# Side-chain variation in an antibody Fv against a DUF6974 domain-containing protein

The target was a DUF6974 domain-containing protein from Alphaproteobacteria.

Target sequence (residues cited without a prefix): MKKSKLINYTTQDFVSEKELELKLFRWNNIKDKYIPKLKANGILRMVTTKVWNKEGVSRLGYLFEYEDDKAYQKCQPIFQEIERIEKEDQLIKNFGNRGVVLEEYDFRND

Starting Fv (heavy chain H: and light chain L:, each numbered sequentially): VH: EVTLKESGPALVKPTQTLTLTCTFSGFSISTPVLVVGWIRQPPGKALEWLANIFSKLVKFYNPSLKNRLTISKDTSKNQVVLTMTNMDPVDTATYYCARHKSSSDLVWGQGTMVTVSS VL: DIQMTQSPSSLSASVGDRVTITCLASEDIMLVVAWYQQKPGKAPKLLIYAADLLKSGVPSRFSGSGSGTDYTLTISSLQPEDFATYYCQQLLNYPQTFGGGTKVEIK

Structure prediction before any mutation:
């Protein structure tokens, strides 16, 4: 199993819970086209969460694990296309972080 | 295996309200990130989209029919319900429900014929 | 609303013929298009999703292509079981509209 060398962890803040759910709805319409493209370009894991412990915000969290920085770069045009289709420039604030993995423990396979 | 079954009256009088139920087997409608929709087809005519439900907050209705349609989920019965008010003979059609978790993971019901006449 | 103009409305072809069906969208639908086959008395069956991706279990003689506003379903060698009505549907925006359908008849 390949280990991730780079992890992107991003949150998106929406103006309302309805706009958050619309994001999920739009992704549902297109994901079967784009998940295979991302996988072929070196994304190793994609997790979407609904952030539940922050009062007064409607927030999604994403954890995207990449083979390395080249896989991250190859995936960016694909994400740009997704964002254009989903019209993400509207009513959404993104707070993105990208980290090089220093240490990882995976207990699901112990 | 996932199956969908439409149920409701085969005959409805003009002005009455139609209630259609889509019952799921082999799949829970409580599943996150799920779209369920209704489509109708008048005899010999094209498919017409009616409504989608994603959540309590995210529902879409055909604009030409929006004041007549209501879609909801009943998770306790594993059902999606469509209500259509003020039925007219032009609404005579086969009504389908369909579910998709993604564009490739799509399941249609068999359809139920609804006739609107006096 | 995004209108889907499907052509031709009907066609006649022989077994073995190449058949082409076109959908024109009133605005860019960014490959978010499905194609369905419907036989009389049956629910529609998904053939192609995302403009060009073949649904599992669908014969490889079916293919989809196109971009922007112009989309095409092709049957490379028509078989007797392909006698049906075909629909496109855009899934980009509400309302998720269908084309008018194409009835394929065998000569």
């Amino acid at each position: 199993m390949k280990k991730s060398k780079l992890i992107n962890y991003t949150t998106q803040d929406f103006v309302s819970e309805k706009e958050l759910e619309l994001k999920l709805f739009r992704w549902n319409n297109i994901k079967d086209k784009y998940i295979p493209k991302l996988k072929a370009n070196g994304i190793l894991r994609m997790v979407t969460t609904k952030v539940w412990n922050k009062e007064g915000v409607s927030r999604l969290g994403y954890l995207f694990e990449y083979e390395d920085d080249k896989a991250y770069q190859k995936c960016q045009p694909i994400f740009q296309e997704i964002e254009r289709i989903e019209k993400e420039d509207q009513l959404i604030k993104n707070f993105g972080n990208r980290g090089v993995v220093l240490e990882e423990y995976d207990f699901r396979n112990d | 295996e996932v199956t969908l079954k439409e149920s409701g009256p085969a005959l409805v009088k003009p002005t009455q309200t139609l209630t259609l139920t889509c019952t799921f087997s082999g799949f829970s409608i409580s599943t996150p990130v799920l779209v369920v929709g209704w489509i109708r087809q008048p005899p010999g005519k094209a498919l017409e989209w009616l409504a989608n439900i994603f959540s309590k907050l995210v529902k879409f209705y055909n604009p030409s029919l929006k004041n007549r349609l209501t879609i909801s989920k009943d998770t306790s019965k594993n059902q999606v319900v469509l209500t259509m008010t003020n039925m007219d003979p032009v609404d005579t059609a086969t009504y389908y429900c369909a579910r998709h978790k993604s564009s490739s993971d799509l399941v249609w019901g068999q359809g139920t014929m609804v006739t609107v006449s006096s | 609303d995004i209108q889907m103009t499907q052509s031709p409305s009907s066609l006649s072809a022989s077994v073995g013929d190449r058949v082409t069906i076109t959908c024109l969208a009133s605005e860019d639908i960014m490959l978010v298009v499905a194609w369905y086959q419907q036989k009389p008395g049956k629910a529609p069956k998904l053939l192609i999703y995302a403009a060009d991706l073949l649904k599992s279990g669908v014969p490889s003689r079916f293919s989809g292509s196109g971009s922007g506003t112009d989309y095409t379903l092709t049957i490379s060698s028509l078989q007797p079981e392909d006698f049906a009505t075909y629909y496109c549907q855009q899934l980009l925006n509400y309302p998720q509209t269908f084309g008018g359908g194409t009835k394929v008849e065998i000569k």

All structures and changes in binding described here came from computation, not from measurement.

## CDR-L3 and CDR-H2

Design 1 carried the swap L:L92->F in CDR-L3, where the leucine had only grazed target I85. Computed binding was essentially unchanged. The phenylalanine lay against I85 and K87, but covering this patch apparently added little, and the starting Fv remained the reference for comparison.

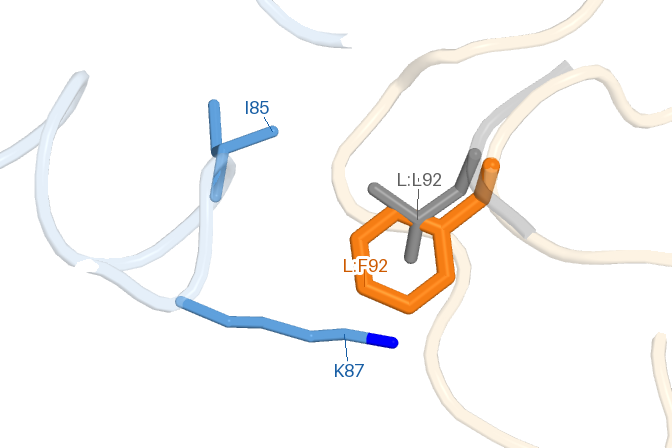
L:L92->F beside target I85 and K87, with the old side chain in gray, the new one in orange and target residues in blue. The close-ups each come from a single predicted structure, whose polar contacts are dashed; a bond that most other predictions lack is treated as absent in the text.

In design 2, H:F60->V replaced a CDR-H2 ring that had rested on L22 and F25 in a target helix. The swap was predicted to leave binding about level and was not kept. Valine touched K18 instead, and new packing by H:V58 and H:H100 may have offset the lost contacts.

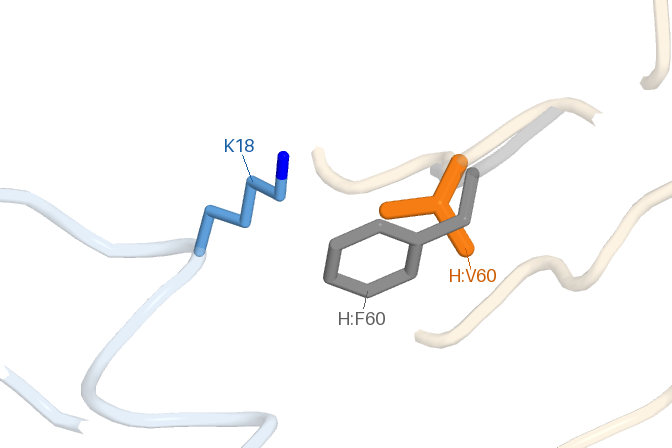
H:F60->V near target K18, with the old binder laid onto the new pose.

Design 3 introduced H:K56->S in the same loop, at a lysine with no stable target contact. Computed binding went up sharply, and this design became the reference. The pose shifted, serine took over from H:S55 in hydrogen bonding to E21, and H:L34 reached F25 and N28. A short hydroxyl side chain probably suited a close approach to the glutamate better than a long, flexible lysine, despite the lysine's complementary charge.

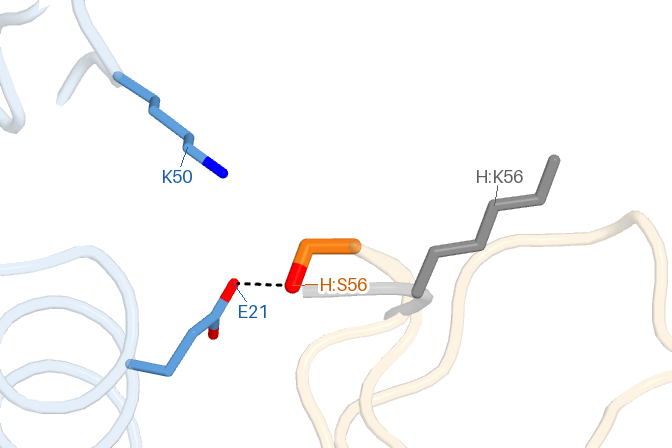
H:K56->S with target E21 and K50, the old binder superimposed on the new pose.

## The light-chain face from target L22 to K33

Design 4 made the CDR-L2 swap L:A50->T, at an alanine whose backbone had hydrogen bonded to K33. Computed binding barely moved, and the reference stood. Threonine bonded to the backbone of N29 and packed against I30 and K33, seemingly an even trade for the original bond.

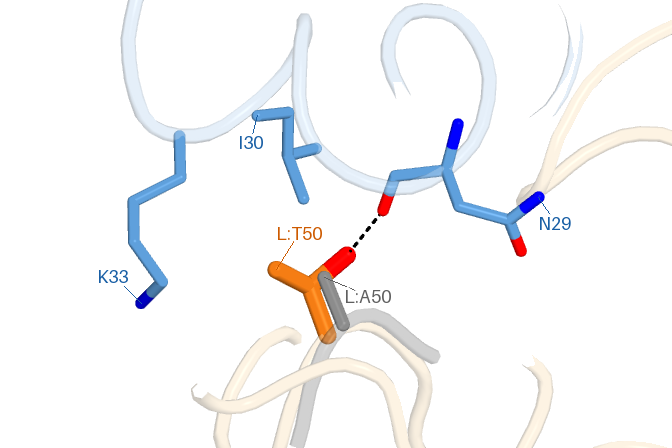
L:A50->T among target N29, I30 and K33.

Design 5 combined L:Y49->L, L:D52->Y and L:L92->I. The framework tyrosine had packed against and hydrogen bonded to D32, the aspartate had formed a salt bridge with K33, and the leucine had contacted R26 and K87. The set was predicted to weaken binding greatly and was dropped. Isoleucine preserved the leucine's contacts, but L:L49 merely brushed N29, and L:Y52 lay against K33 without pairing its charge. Removing polar partners from adjacent charged residues was a plausible cause, although no single swap could be blamed.

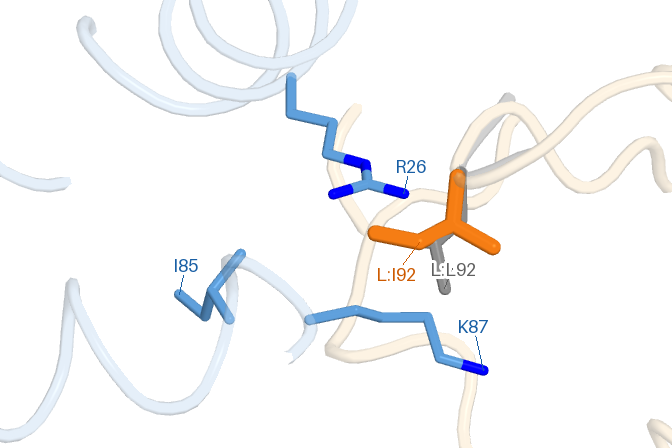
L:L92->I with target R26, I85 and K87.

In design 6, H:S56->I, L:N93->G and L:Y94->Q replaced residues that had, respectively, hydrogen bonded to E21, hydrogen bonded to R26 and leaned on L22. Computed binding went down, so none was retained. Glutamine still reached L22, whereas isoleucine and glycine made no lasting contact. The missing hydrogen bonds may together have accounted for the decline.

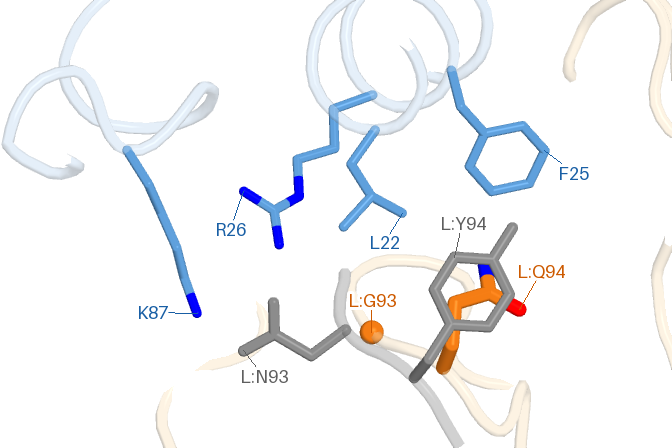
L:Y94->Q and L:N93->G facing target L22, F25, R26 and K87.

Design 7 contained only L:L91->Y, at a CDR-L3 leucine that had sat against F25. This swap was predicted to weaken binding and was set aside. Tyrosine packed against N29 instead, suggesting that its larger, rigid ring could not fit where leucine had met the target phenylalanine.

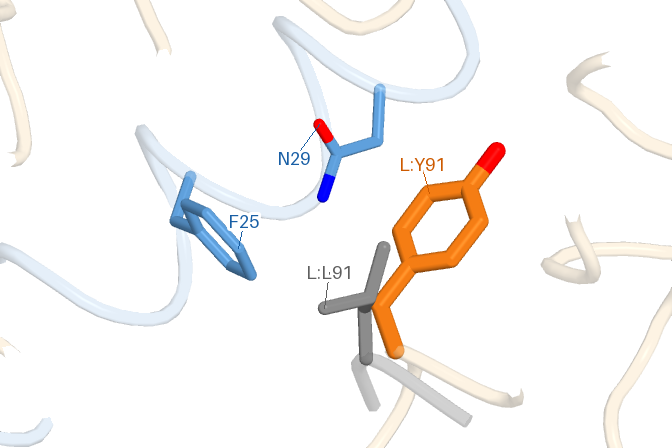
L:L91->Y beside target F25 and N29.

Design 8 joined L:D52->S, L:L91->N and L:N93->R, changing the salt-bridge partner of K33, the leucine on F25 and the asparagine bonded to R26. Computed binding went down, leaving the reference in place. Serine scarcely reached K33, L:N91 set a polar amide against F25, and arginine brought a positive charge close to R26. Repulsion, poorer hydrophobic packing and the lost ion pair could each have contributed.

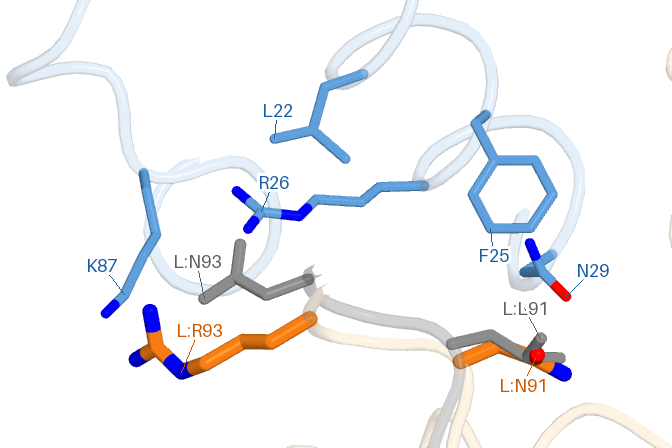
L:N93->R and L:L91->N with target L22, F25, R26, N29 and K87.

## CDR-H3 and CDR-L2 around target N28 to K33

Design 9 placed H:S103->Y in CDR-H3, where serine had formed a web of hydrogen bonds with N28 and N29. Predicted binding held steady, and the swap was not adopted. Tyrosine made a backbone-to-backbone bond with N28 and rested on N29, which implied that the serine hydroxyl was dispensable.

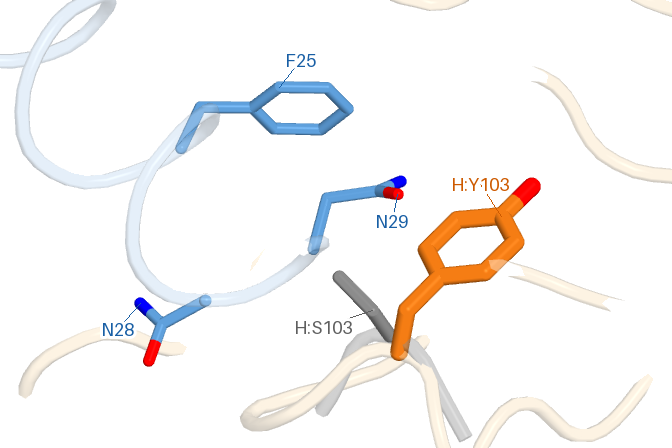
H:S103->Y near target F25, N28 and N29.

In design 10, L:A50->W replaced the alanine whose backbone had bonded to K33. Computed binding went down steeply, and alanine was retained. Tryptophan spread over I30, K33, Y34 and I85, but the backbone bond disappeared, as did the packing of L:L31 on K33. Since threonine had lost that bond without penalty, the bulk of the indole was the likelier problem.

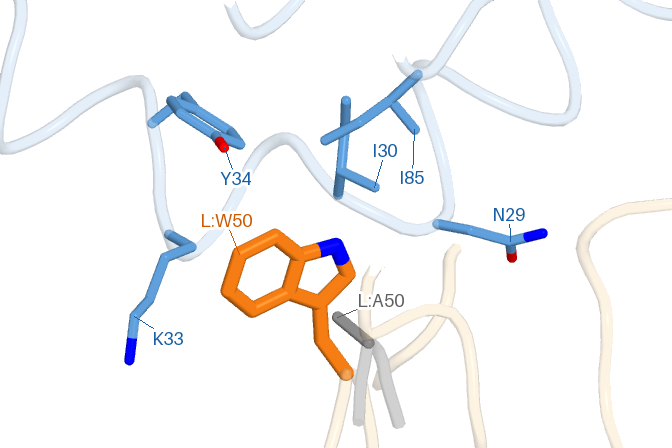
L:A50->W with target N29, I30, K33, Y34 and I85.

Design 11 applied H:S103->G to the serine that had bonded to N28 and N29. The swap was predicted to strengthen binding, making this design the reference. Glycine held N28 through a backbone-to-backbone bond, while H:H100 gained packing on F25 and a hydrogen bond to N29. Removing the side chain may have let the loop settle in a way that neither serine nor tyrosine allowed. The H:L34 contacts vanished, but they had done so in every design since the third, regardless of outcome.

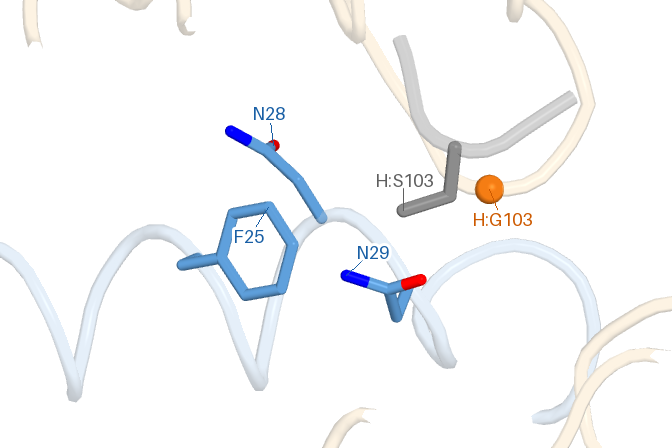
H:S103->G beside target F25, N28 and N29.

## The F25 patch and its surroundings

Design 12 comprised H:S102->T, L:M30->F and L:D52->G. The serine had lightly touched N28 and K31, the CDR-L1 methionine had covered R84 and I85, and the aspartate had paired with K33. No appreciable change in binding was predicted, and the reference stayed. Threonine and phenylalanine reproduced the earlier contacts, while glycine gave up the salt bridge. That bridge therefore seemed inessential, unless the other swaps compensated for it.

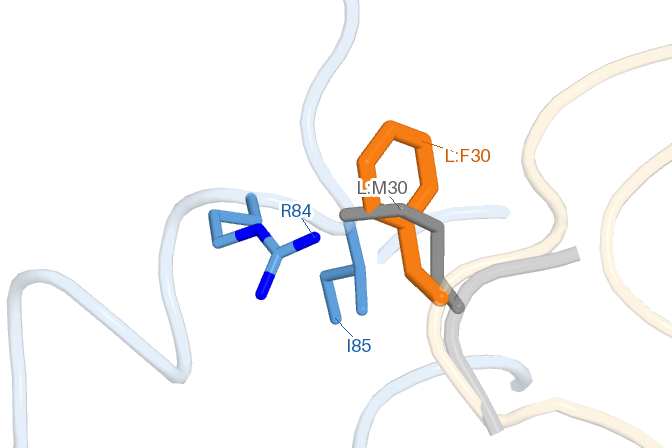
L:M30->F against target R84 and I85.

Design 13 carried H:H100->Q, at the CDR-H3 histidine that had packed against F25 and bonded to N29. Computed binding remained level, and histidine was kept. Glutamine made the same contacts, presumably because its amide could stand in for a ring nitrogen.

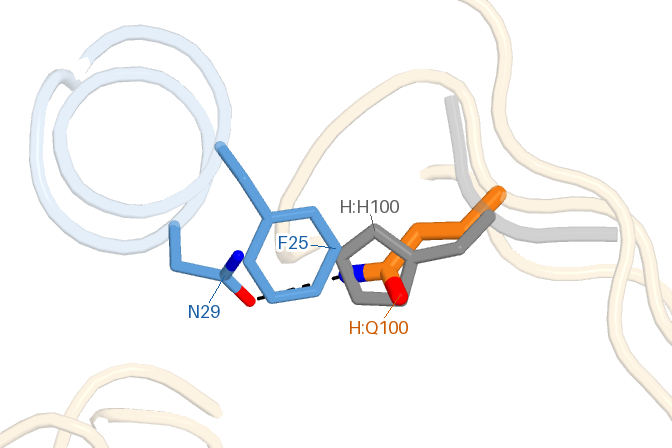
H:H100->Q with target F25 and N29.

Design 14 brought together H:S56->R, H:S104->I and L:L92->Y. Beforehand, H:S56 had bonded to E21, H:S104 had skimmed D32, and L:L92 had held R26 through packing and a backbone bond. The combination was predicted to weaken binding and was discarded. Isoleucine and tyrosine maintained their predecessors' contacts, but arginine found no steady partner and L:N93 lost its bond to R26. As in design 6, the decline coincided with lost bonds to both E21 and R26, whose effects could not be separated.

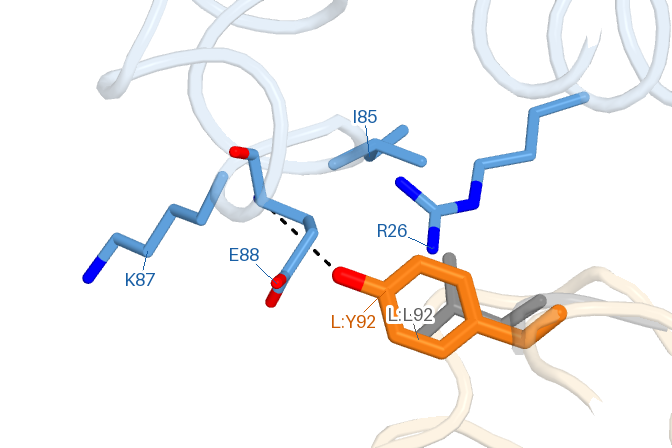
L:L92->Y near target R26, I85, K87 and E88.

In design 15, H:F54->N, H:S104->R and L:L91->I altered a CDR-H2 ring lying on E21 and F25, the serine at the edge of D32, and the leucine on F25 and N29. Computed binding went down by a wide margin, and the swaps were rejected. Asparagine bonded to E21 but no longer reached F25, arginine formed a salt bridge with D32, and isoleucine kept the leucine's partners, although L:V32 lost touch with N29. One reading was that new polar contacts could not repay the loss of aromatic packing on F25, but no swap was tested alone.

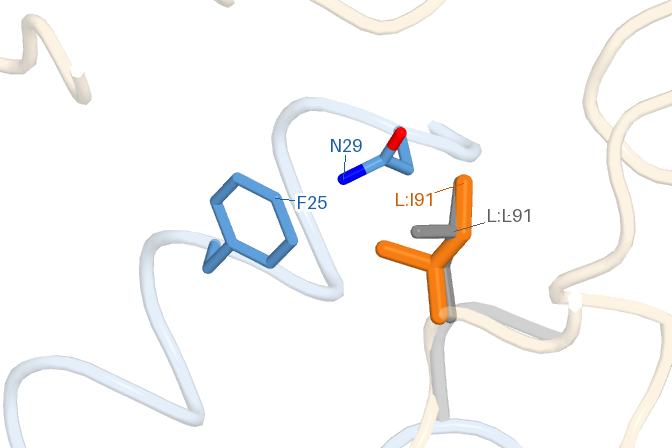
L:L91->I beside target F25 and N29.

Design 16 introduced H:H100->R at the histidine contacting F25 and N29. The predicted effect on binding was negligible, so the reference was unchanged. Arginine stayed on F25 without bonding to N29. Packing on F25, shared by histidine, glutamine and arginine, thus appeared sufficient here.

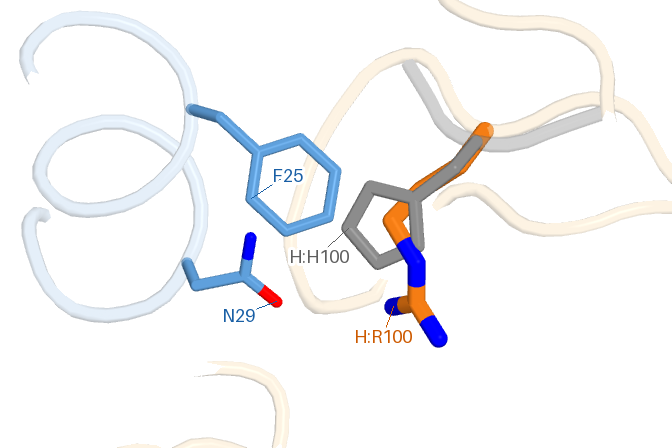
H:H100->R with target F25 and N29.

Design 17 combined H:F60->Y, L:L31->I and L:Q96->L, at residues that had rested on K18, K33 and F25, respectively. Computed binding went up, and all three swaps entered the reference. Each residue kept its partner, tyrosine added a hydrogen bond to the K18 backbone, and L:D28 gained a salt bridge with R84. The added hydroxyl and a more hydrophobic neighbor for F25 were both plausible contributors, though the gain could be assigned only to the set.

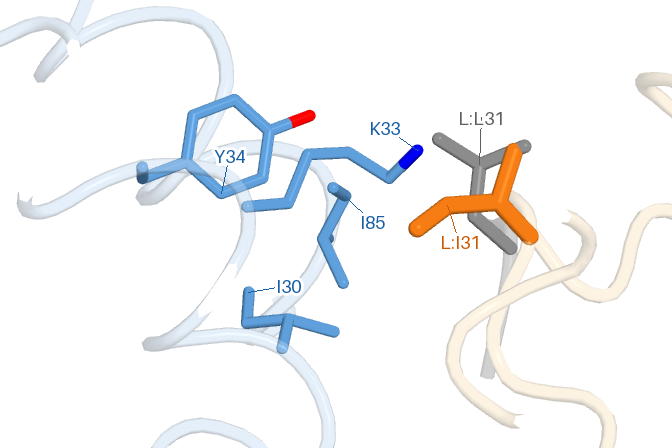
L:L31->I among target I30, K33, Y34 and I85.

## The interface as a whole

Design 17 ranked best overall, with computed binding far above that of the starting Fv. It carried H:K56->S, H:F60->Y, H:S103->G, L:L31->I and L:Q96->L, and its interface was modelled with confidence.

Final Fv: VH: EVTLKESGPALVKPTQTLTLTCTFSGFSISTPVLVVGWIRQPPGKALEWLANIFSSLVKYYNPSLKNRLTISKDTSKNQVVLTMTNMDPVDTATYYCARHKSGSDLVWGQGTMVTVSS VL: DIQMTQSPSSLSASVGDRVTITCLASEDIMIVVAWYQQKPGKAPKLLIYAADLLKSGVPSRFSGSGSGTDYTLTISSLQPEDFATYYCQQLLNYPLTFGGGTKVEIK

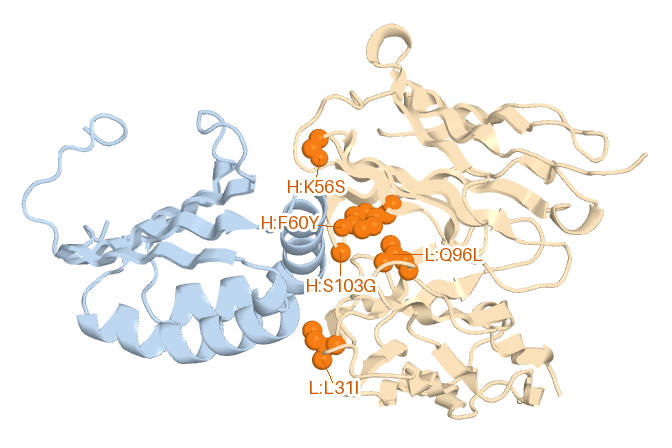
The final complex, with the target in pale blue, the binder in pale orange and side chains that differ from the start as orange spheres.

The predictions favored a largely hydrophobic surround for target F25, supplied by H:V35, H:F54, L:L91, L:Y94 and L:L96, with histidine, glutamine or arginine acceptable at H:100. They also favored small residues at two points of approach: serine at H:56 to hydrogen bond with E21, and glycine at H:103 against the backbone of N28. These were the only gains traced to single swaps. Around this center, the preferred design offered polar partners, with H:Y60 meeting the K18 backbone, L:N93 meeting R26 and L:Y49 meeting D32, although support for each came from combined swaps. The salt bridge from L:D52 to K33 appeared less critical.

The predictions disfavored tryptophan at L:50 and tyrosine at L:91. Less certainly, they argued against a positive charge beside R26, the loss of the H:F54 or L:Y49 ring, and a long or hydrophobic side chain at H:56. Larger aromatic residues at L:92 and H:103 brought no computed benefit, so the models favored a close match of size and polarity over simply covering more of the target.